User: The target is a Dabb family protein from Cytophagales. The binder is a nanobody, and both chains are numbered straight through as shown.
Target: MKSRRKFLNRLILALPLSYLPFVGTAQLKAKSRMIHQVFFWLNDDTSFEEFKAATKKLGSIGSVKEFKMGTPAPTEARDVVDSSYDLALNMVFDSLEDQNAYQVDPIHLKFIEQHADKWKEVKVYDFVLE
Starting nanobody: QVQLVETGGGLVQAGGSLRLSCATSGFNFDDYILGWYRQAPGKERELVASIIRGVYTKYADSVKGRFTISRDNAKNTISLEMNSLKPDDTAVYYCNIKSLARDDDTNWGQGTQVTVSS

Here is the predicted structure of the unmutated complex.
Amino acid sequence: MKSRRKFLNRLILALPLSYLPFVGTAQLKAKSRMIHQVFFWLNDDTSFEEFKAATKKLGSIGSVKEFKMGTPAPTEARDVVDSSYDLALNMVFDSLEDQNAYQVDPIHLKFIEQHADKWKEVKVYDFVLE
Amino acid sequence: QVQLVETGGGLVQAGGSLRLSCATSGFNFDDYILGWYRQAPGKERELVASIIRGVYTKYADSVKGRFTISRDNAKNTISLEMNSLKPDDTAVYYCNIKSLARDDDTNWGQGTQVTVSS
Repeated sequence: MKSRRKFLNRLILALPLSYLPFVGTAQLKAKSRMIHQVFFWLNDDTSFEEFKAATKKLGSIGSVKEFKMGTPAPTEARDVVDSSYDLALNMVFDSLEDQNAYQVDPIHLKFIEQHADKWKEVKVYDFVLE
Repeated sequence: QVQLVETGGGLVQAGGSLRLSCATSGFNFDDYILGWYRQAPGKERELVASIIRGVYTKYADSVKGRFTISRDNAKNTISLEMNSLKPDDTAVYYCNIKSLARDDDTNWGQGTQVTVSS
């Protein structure tokens, strides 16, 4: 069957229109937007400016909805505030599927290959927006 | 508690083939850079091949087109298929697993000798 795509399109048109939108919405549920936060502790011999420039390229990956970078804010020292990291990322994805696509994107994997020896530790927090 | 055991080394004629295998236990391959390194007498250990998340591979220029790295999650193994072997490929080959989270969390196998005779 060379016409699998054509066959599928014809079957979709056979369903009642009011049923298709409801079933699609109900089955997919609103995709949960998520935040991917990354905190880097760099090795002492890593150039911060070179690492920051390399990391910025991750924001060009197509599945990344929003990309922000930052450094520890100069707020008052408090026991609950961890300001020991060197660089933070905040990335927004429209879905878990988009975050999975980011994880295997060639740009991301090349970044890991080229720069994973530049940090002594990385920590990631992934959370779903309520 | 990561354990790495290499097998498949040995003596082979130039132009021949070998397949190295690294048996592993107790970890998720997607959290690591998986690799093969080699060390010839009097030389530094060098990267031969690496693989990230089963899809991103890197090869030393000297082995491109001749060697293939792979992983098998179901069998907990990392493999190096070596074809068209040359005397210059003679070395001890080491399996390596490096954590993506911490640069000081790297694990090495014991090594397996590969000797290519002319």
Every structure and every verdict on binding here is computed; none of it has been measured. The first candidate makes three edits to the nanobody: isoleucine 33 to leucine in CDR1, and alanine 101 to proline and arginine 102 to glutamate in CDR3. How does it compare with the starting design, the first parent?

Model: It is predicted to bind far more weakly, so the parent stays as it is. In the parent, Ile33 packs on target Ile112, the backbone of Ala101 hydrogen-bonds with the backbone of target Val122, and Arg102 forms a salt bridge with target Glu121. The candidate gets no clear binding mode, so there are no new contacts to compare. One likely problem is charge: Glu102 would put a negative group where Arg102 met the negative Glu121. With three edits together, the blame can't be assigned.

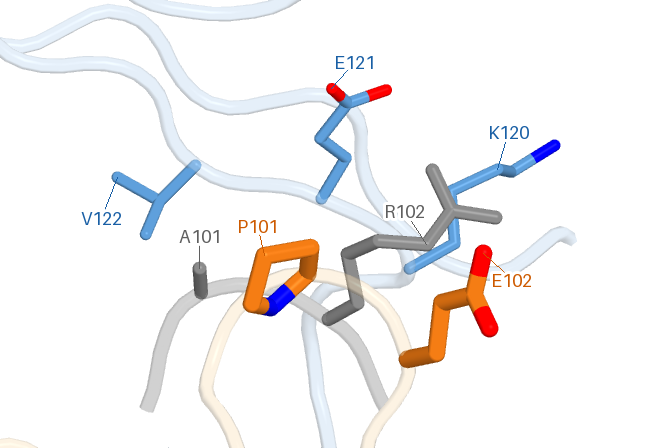
Alanine 101 to proline and arginine 102 to glutamate, laid onto the parent's pose, near target Lys120, Glu121 and Val122; old side chains are gray, new ones orange and target residues blue. These views use one predicted model apiece and draw its polar contacts as dashes; the text goes by what most predictions agree on, which may be fewer bonds.

User: What if position 101 changes alone, alanine 101 to leucine?

Model: The modelled interaction gets much weaker, and the parent is kept. Ala101 contributes a backbone-to-backbone hydrogen bond with target Val122, while its small side chain makes no listed contact. With leucine, the prediction no longer places the nanobody reliably. The bond doesn't depend on alanine's side chain, so a reasonable inference is that leucine's extra bulk is poorly tolerated here.

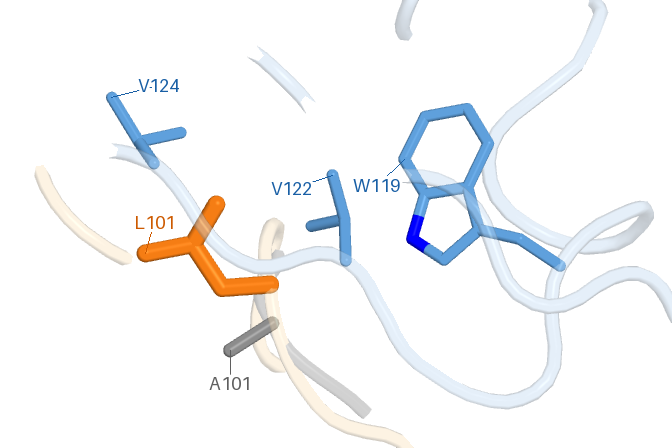
Alanine 101 to leucine, laid onto the parent's pose, with target Trp119, Val122 and Val124.

User: Moving to CDR2, what does tyrosine 56 to histidine do?

Model: It ranks far worse than the parent, which remains in place. Tyr56 packs on target Leu109, Lys110 and Glu113, a mixed patch with one greasy residue and two charged ones. The histidine version yields no dependable placement. Histidine is both smaller and more polar than tyrosine, so it may cover this patch less well, though without a pose that can't be checked.

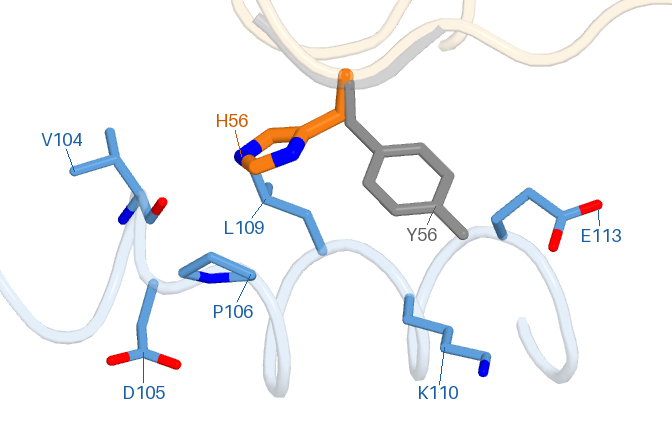
Tyrosine 56 to histidine, laid onto the parent's pose, near target Val104, Asp105, Pro106, Leu109, Lys110 and Glu113.

User: Also in CDR2, how about arginine 53 to tyrosine?

Model: This candidate outperforms the parent in silico and replaces it, so Tyr53 is carried forward. Arg53 hydrogen-bonds to target Gln103 and packs on Gln103 and Leu109. Tyr53 is modelled with exactly the same set of contacts. It trades a positive charge for an aromatic ring, but the contacts don't show why that should help.

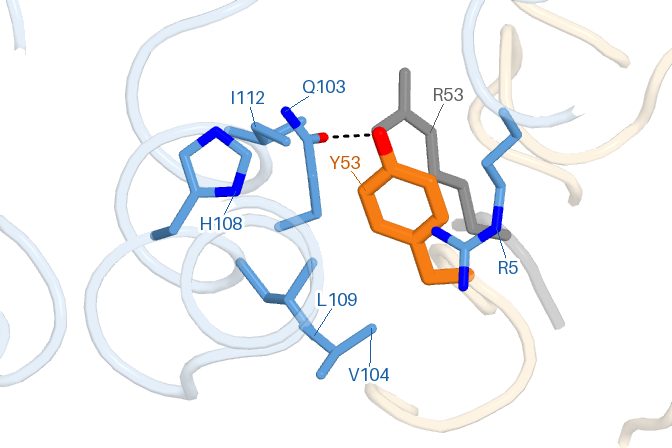
Arginine 53 to tyrosine, with target Arg5, Gln103, Val104, His108, Leu109 and Ile112.

User: With Tyr53 in the parent, what happens on changing leucine 100 to isoleucine in CDR3? The two side chains are equally greasy and the same size.

Model: It is predicted to strengthen binding by a large margin, and Ile100 joins the parent. Both residues keep a backbone hydrogen bond to target Trp119. The difference is in the side chain: in this parent Leu100 has no listed packing partner, whereas Ile100 packs on target Ile112. The gain probably reflects that added greasy contact, with isoleucine's branched shape suiting the spot better.

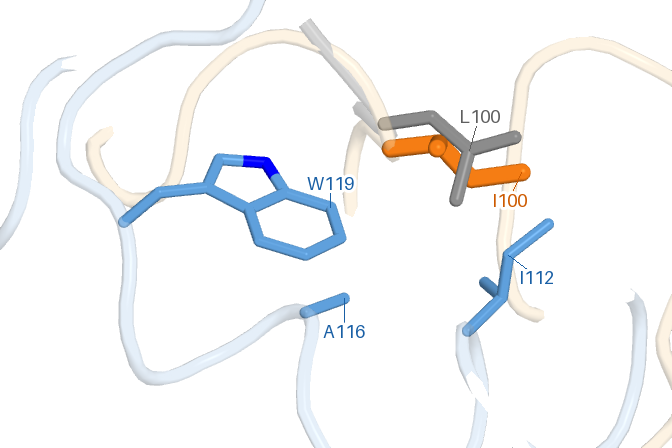
Leucine 100 to isoleucine, with target Ile112, Ala116 and Trp119.

User: Next come three neighbouring edits in CDR3: isoleucine 100 to phenylalanine, alanine 101 to aspartate and arginine 102 to lysine. Does the parent gain from them?

Model: No, the candidate is predicted to bind much more weakly, and the parent is unchanged. Before the edits, Ile100 packs on target Ile112 and holds the backbone bond to Trp119, Ala101 pairs with Val122 through its backbone, and Arg102 only grazes Lys120 and Glu121. Afterwards there is no trustworthy pose. Aspartate 101 would bring a charge beside the greasy Val122, which may hurt, but the three effects can't be separated.

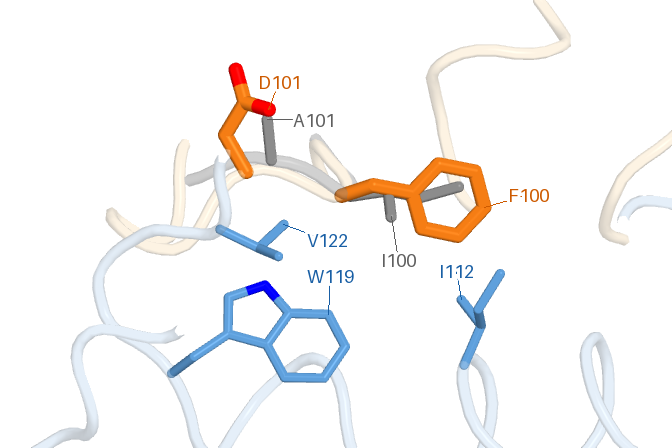
Isoleucine 100 to phenylalanine and alanine 101 to aspartate, laid onto the parent's pose, near target Ile112, Trp119 and Val122.

User: Isoleucine 52, in CDR2, could become phenylalanine. Does the larger side chain help?

Model: It underperforms badly in silico, so Ile52 stays. Ile52 packs on target Ile112 and Glu113; Phe52 keeps both and adds Leu109. Yet its neighbours lose out: Ile33 no longer packs on Ile112, and Tyr53 loses both its hydrogen bond to Gln103 and its packing there. The bigger ring probably wins its own contact at the expense of the residues around it.

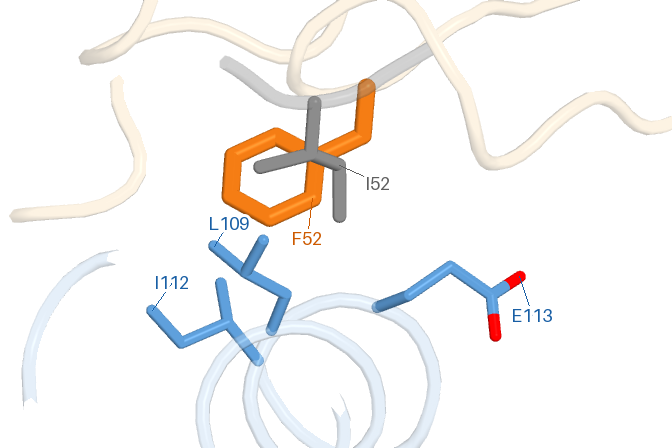
Isoleucine 52 to phenylalanine, with target Leu109, Ile112 and Glu113.

User: Back in CDR3, what about aspartate 103 to arginine, which reverses the charge?

Model: It ranks better, and the parent now carries Arg103 alongside Tyr53 and Ile100. Asp103 hydrogen-bonds to target Asn43, packs on Trp119 and Lys120, and pairs with Lys120 backbone to backbone. Arg103 keeps both hydrogen bonds and the Lys120 packing, and exchanges Trp119 for Asn43. The contacts don't really explain the gain, since placing a positive arginine by a lysine is no obvious advantage in charge.

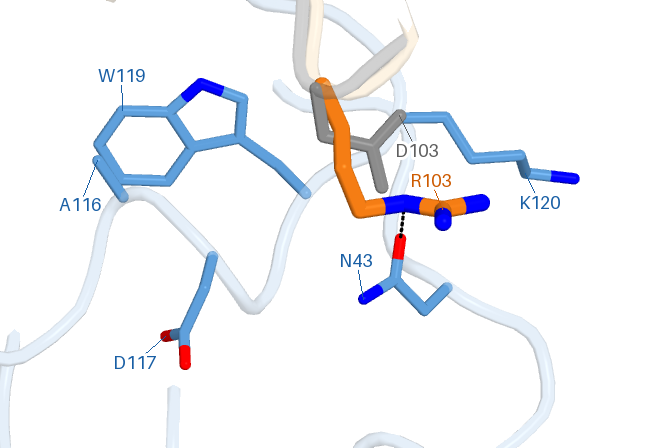
Aspartate 103 to arginine, with target Asn43, Ala116, Asp117, Trp119 and Lys120.

User: Take that parent and make three edits: tyrosine 56 to phenylalanine, arginine 102 to histidine and arginine 103 to glycine. Better or worse?

Model: Worse, by a plain margin, and none of the three is kept. Phe56 retains all of Tyr56's packing, on target Leu109, Lys110 and Glu113. His102 packs on Glu121, which Arg102 only brushed in the parent. Gly103 keeps a backbone bond with Lys120 and gains one with Trp119, but the side-chain contacts with Asn43 and Lys120 are gone. Losing that whole side chain is the most visible cost, though not a proven cause.

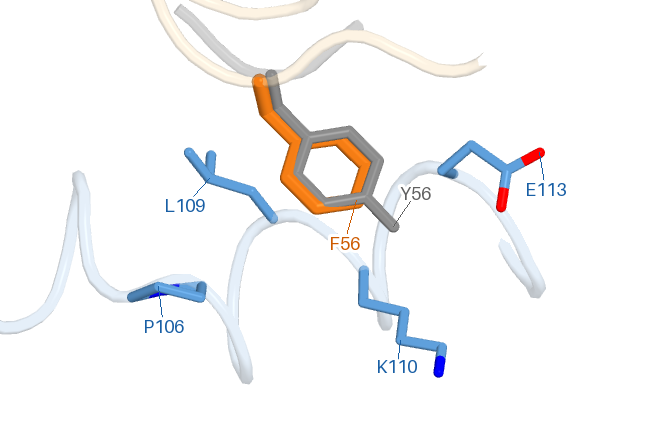
Tyrosine 56 to phenylalanine, with target Pro106, Leu109, Lys110 and Glu113.

User: Does position 100 still prefer isoleucine in this parent? The candidate changes isoleucine 100 back to leucine.

Model: The modelled interaction weakens greatly, so Ile100 remains. Leu100 keeps the backbone hydrogen bond to target Trp119 but loses the packing on Ile112, and Tyr53 also stops packing on Val104. This is the earlier exchange in reverse, with the opposite result. It supports the inference that contact with Ile112 matters here, and that equal size and greasiness don't make these two side chains interchangeable.

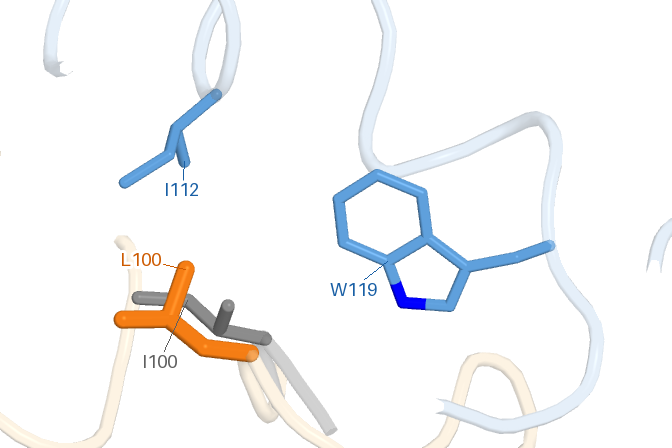
Isoleucine 100 to leucine, with target Ile112 and Trp119.

User: Tyrosine 56 to arginine would put a positive charge near Glu113. What is the effect?

Model: Its predicted binding is about level with the parent's, so Tyr56 is retained. Arg56 keeps the packing on target Leu109, Lys110 and Glu113 and adds a salt bridge with Glu113. Val55 next door also picks up packing on Leu109. These additions bring no net gain; perhaps the new charge pair is offset by giving up tyrosine's aromatic surface.

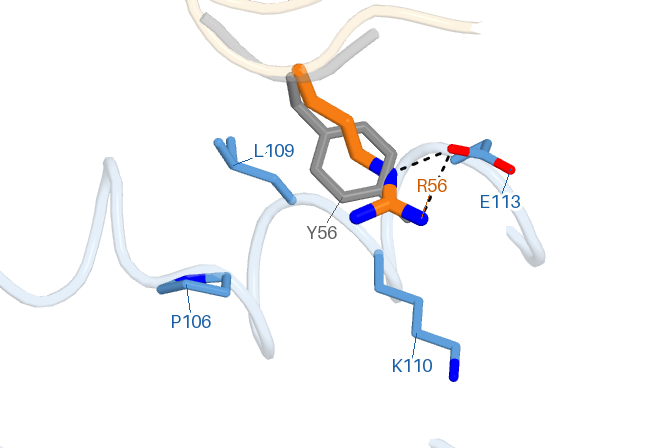
Tyrosine 56 to arginine, with target Pro106, Leu109, Lys110 and Glu113.

User: Now three edits in two loops: tyrosine 53 to phenylalanine, tyrosine 56 to leucine and alanine 101 to serine. How do they fare together?

Model: The set is predicted to weaken binding strongly, and the parent stands. Phe53 still packs on target Gln103 and Leu109 but loses the hydrogen bond to Gln103 and the packing on Val104. Leu56 keeps all of Tyr56's contacts, Ser101 keeps the backbone pairing with Val122, and Val55 gains Leu109. The visible losses are therefore at position 53, where phenylalanine lacks tyrosine's polar hydroxyl. That makes it a suspect, not a culprit.

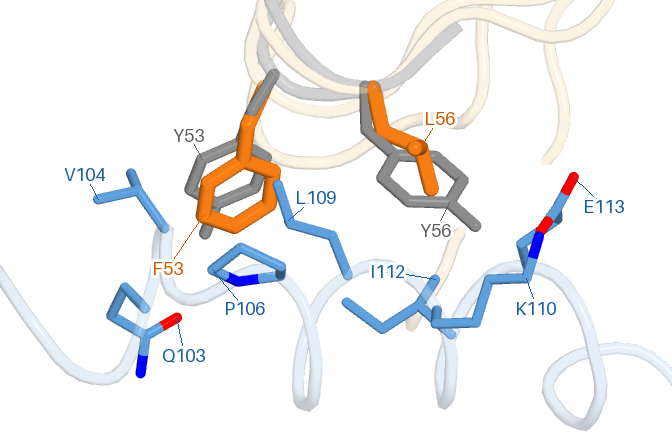
Tyrosine 53 to phenylalanine and tyrosine 56 to leucine, with target Gln103, Val104, Pro106, Leu109, Lys110, Ile112 and Glu113.

User: What about isoleucine 33 to leucine, tyrosine 56 to histidine and alanine 101 to glycine, one edit in each CDR?

Model: This candidate ranks far below the parent, which carries on unchanged. The parent's Ile33 packs on target Ile112, Tyr56 covers Leu109, Lys110 and Glu113, and Ala101 pairs with Val122 through its backbone. With the edits, the model can't settle on how the nanobody docks. Histidine 56 alone had the same effect in the starting design, so it may be enough to explain this; what the other two add is unknown.

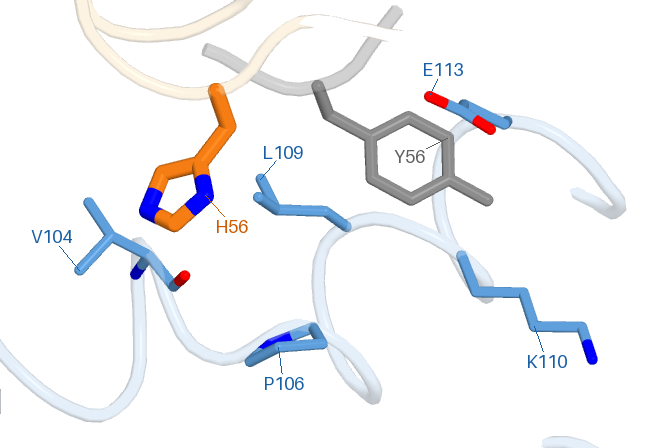
Tyrosine 56 to histidine, with target Val104, Pro106, Leu109, Lys110 and Glu113.

User: Lysine 58 sits at the end of CDR2. Can it become tyrosine?

Model: The prediction is strongly against it: modelled binding falls sharply, and Lys58 stays. Lys58 packs on target Glu113 and forms a salt bridge with it. Once tyrosine takes its place, no convincing pose emerges. Tyrosine is neutral and can't replace that charge pairing, which probably accounts for at least part of the drop.

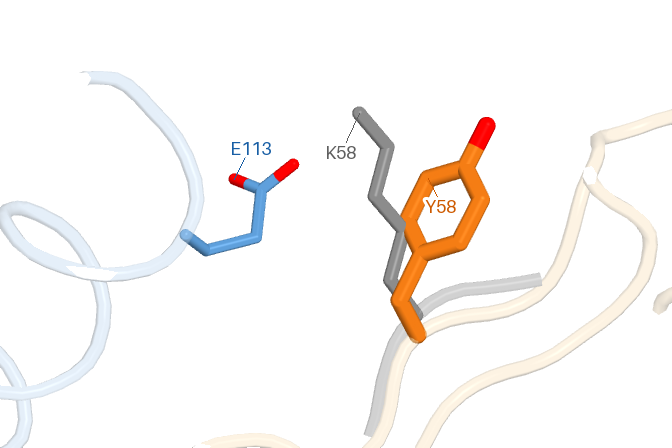
Lysine 58 to tyrosine, laid onto the parent's pose, with target Glu113.

User: Suppose the same lysine edit comes with two others: isoleucine 52 to threonine, lysine 58 to tyrosine and arginine 103 to tyrosine. Does the company change the picture?

Model: It is still predicted to bind far more weakly than the parent, and nothing is carried forward. Here the nanobody docks differently. Thr52 packs on target Val104 instead of Ile112 and Glu113, Tyr58 on Val104 and Pro106 instead of Glu113, and Tyr103 on Ala116 and Asp117 instead of Asn43 and Lys120. The salt bridge to Glu113 is lost, a plausible contributor, but the shift belongs to all three edits jointly.

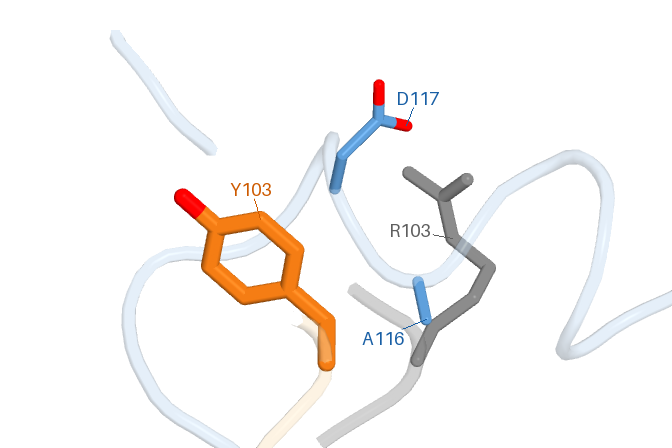
Arginine 103 to tyrosine, with the old binder laid onto the new pose, near target Ala116 and Asp117.

User: Could a large aromatic work at position 101? The edit is alanine 101 to tyrosine.

Model: It underperforms the parent in silico, so Ala101 is kept. The backbone pairing with target Val122 survives, and Tyr101 even adds packing on Val122. An extra contact thus comes with a weaker prediction. Perhaps fitting such a large side chain carries a cost that the contacts don't reveal.

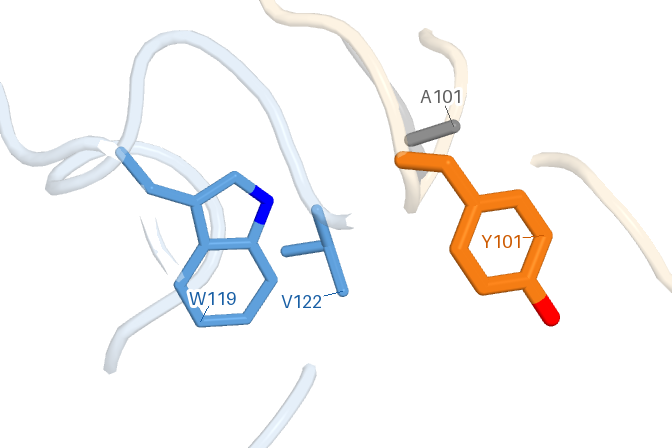
Alanine 101 to tyrosine, with target Trp119 and Val122.

User: And alanine 101 to phenylalanine, the same ring without the hydroxyl?

Model: That also ranks worse, and the parent keeps its alanine. Phe101 behaves as tyrosine does, holding the backbone bond with target Val122 and packing on that residue. Since removing the hydroxyl doesn't rescue the position, the bulk shared by both rings is the likelier drawback.

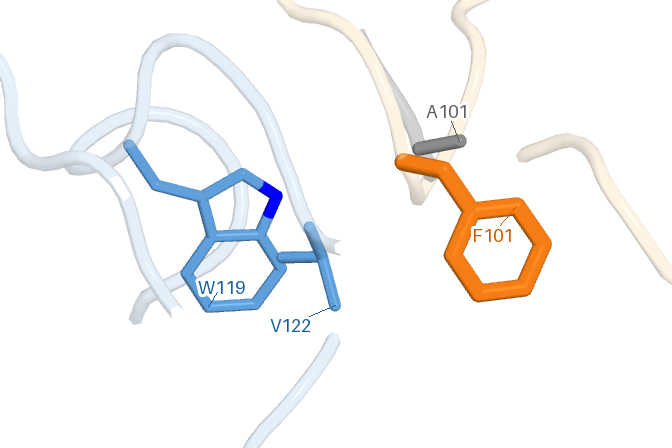
Alanine 101 to phenylalanine, with target Trp119 and Val122.

User: The next candidate rewrites part of CDR2: tyrosine 53 to arginine, valine 55 to isoleucine and tyrosine 56 to leucine. Where does it land?

Model: It is predicted to bind more tightly than the parent, and all three edits are adopted. Arg53 loses the hydrogen bond to target Gln103 but still packs on Gln103, Val104 and Leu109. Ile55 packs on Val104 and Leu109, where Val55 barely reached Leu109. Leu56 keeps the packing on Leu109, Lys110 and Glu113. The added greasy contact from Ile55 is a likely source of the gain, but no candidate tests it alone.

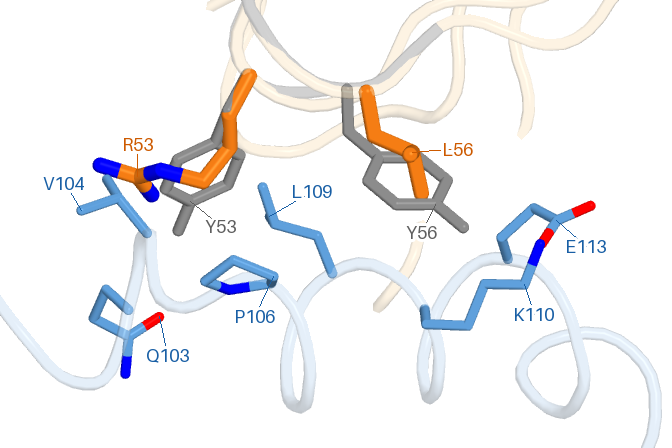
Tyrosine 56 to leucine and tyrosine 53 to arginine, with target Gln103, Val104, Pro106, Leu109, Lys110 and Glu113.

User: Which design is best overall, and how does it differ from the start?

Model: The one just described, predicted to bind far more tightly than the starting nanobody. Four differences remain: Ile55, Leu56, Ile100 and Arg103. Position 53 is arginine again, as it was at the start.
Final nanobody: QVQLVETGGGLVQAGGSLRLSCATSGFNFDDYILGWYRQAPGKERELVASIIRGILTKYADSVKGRFTISRDNAKNTISLEMNSLKPDDTAVYYCNIKSIARRDDTNWGQGTQVTVSS

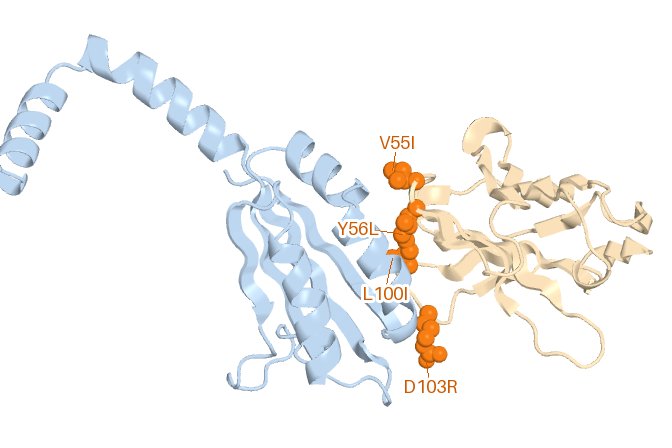
The whole final complex, with the target in pale blue, the nanobody in pale orange and the side chains that differ from the start as orange spheres.

User: So what does this target want from a binder?

Model: The predictions favor greasy side chains of the right shape around target Ile112. Ile33, Ile52 and Ile100 all pack there. Position 100 has the clearest evidence, with isoleucine beating leucine in both directions. At 52, phenylalanine disturbs its neighbours. Leucine at 33 appears only in failed combinations, so its own effect is open.

Near target Glu113, they favor keeping Lys58, whose positive charge forms a salt bridge; tyrosine there does badly alone and in company. Position 56 is more flexible: tyrosine and arginine come out about equal, and leucine is part of the best design, but histidine is best avoided.

Around Gln103, Val104 and Leu109, position 53 accepts tyrosine or arginine depending on its surroundings, while Ile55 adds greasy contact. The benefit of the final CDR2 set belongs to its three edits together.

On the strand from Lys120 to Val122, position 101 calls for a small residue that leaves the backbone pairing with Val122 undisturbed. Alanine is the safest choice: leucine, tyrosine and phenylalanine each do worse alone, while glycine and serine are untested by themselves. Arg102 forms a salt bridge with Glu121 in the final model, so a positive charge makes sense there, though no edit isolates it. Arg103 is favored over aspartate, for reasons the contacts leave unclear.

The broader lesson is that more contacts don't guarantee a better prediction: Phe52, Arg56 and Tyr101 all add some without improving the design. What counts is whether a new side chain fits without costing the interface elsewhere.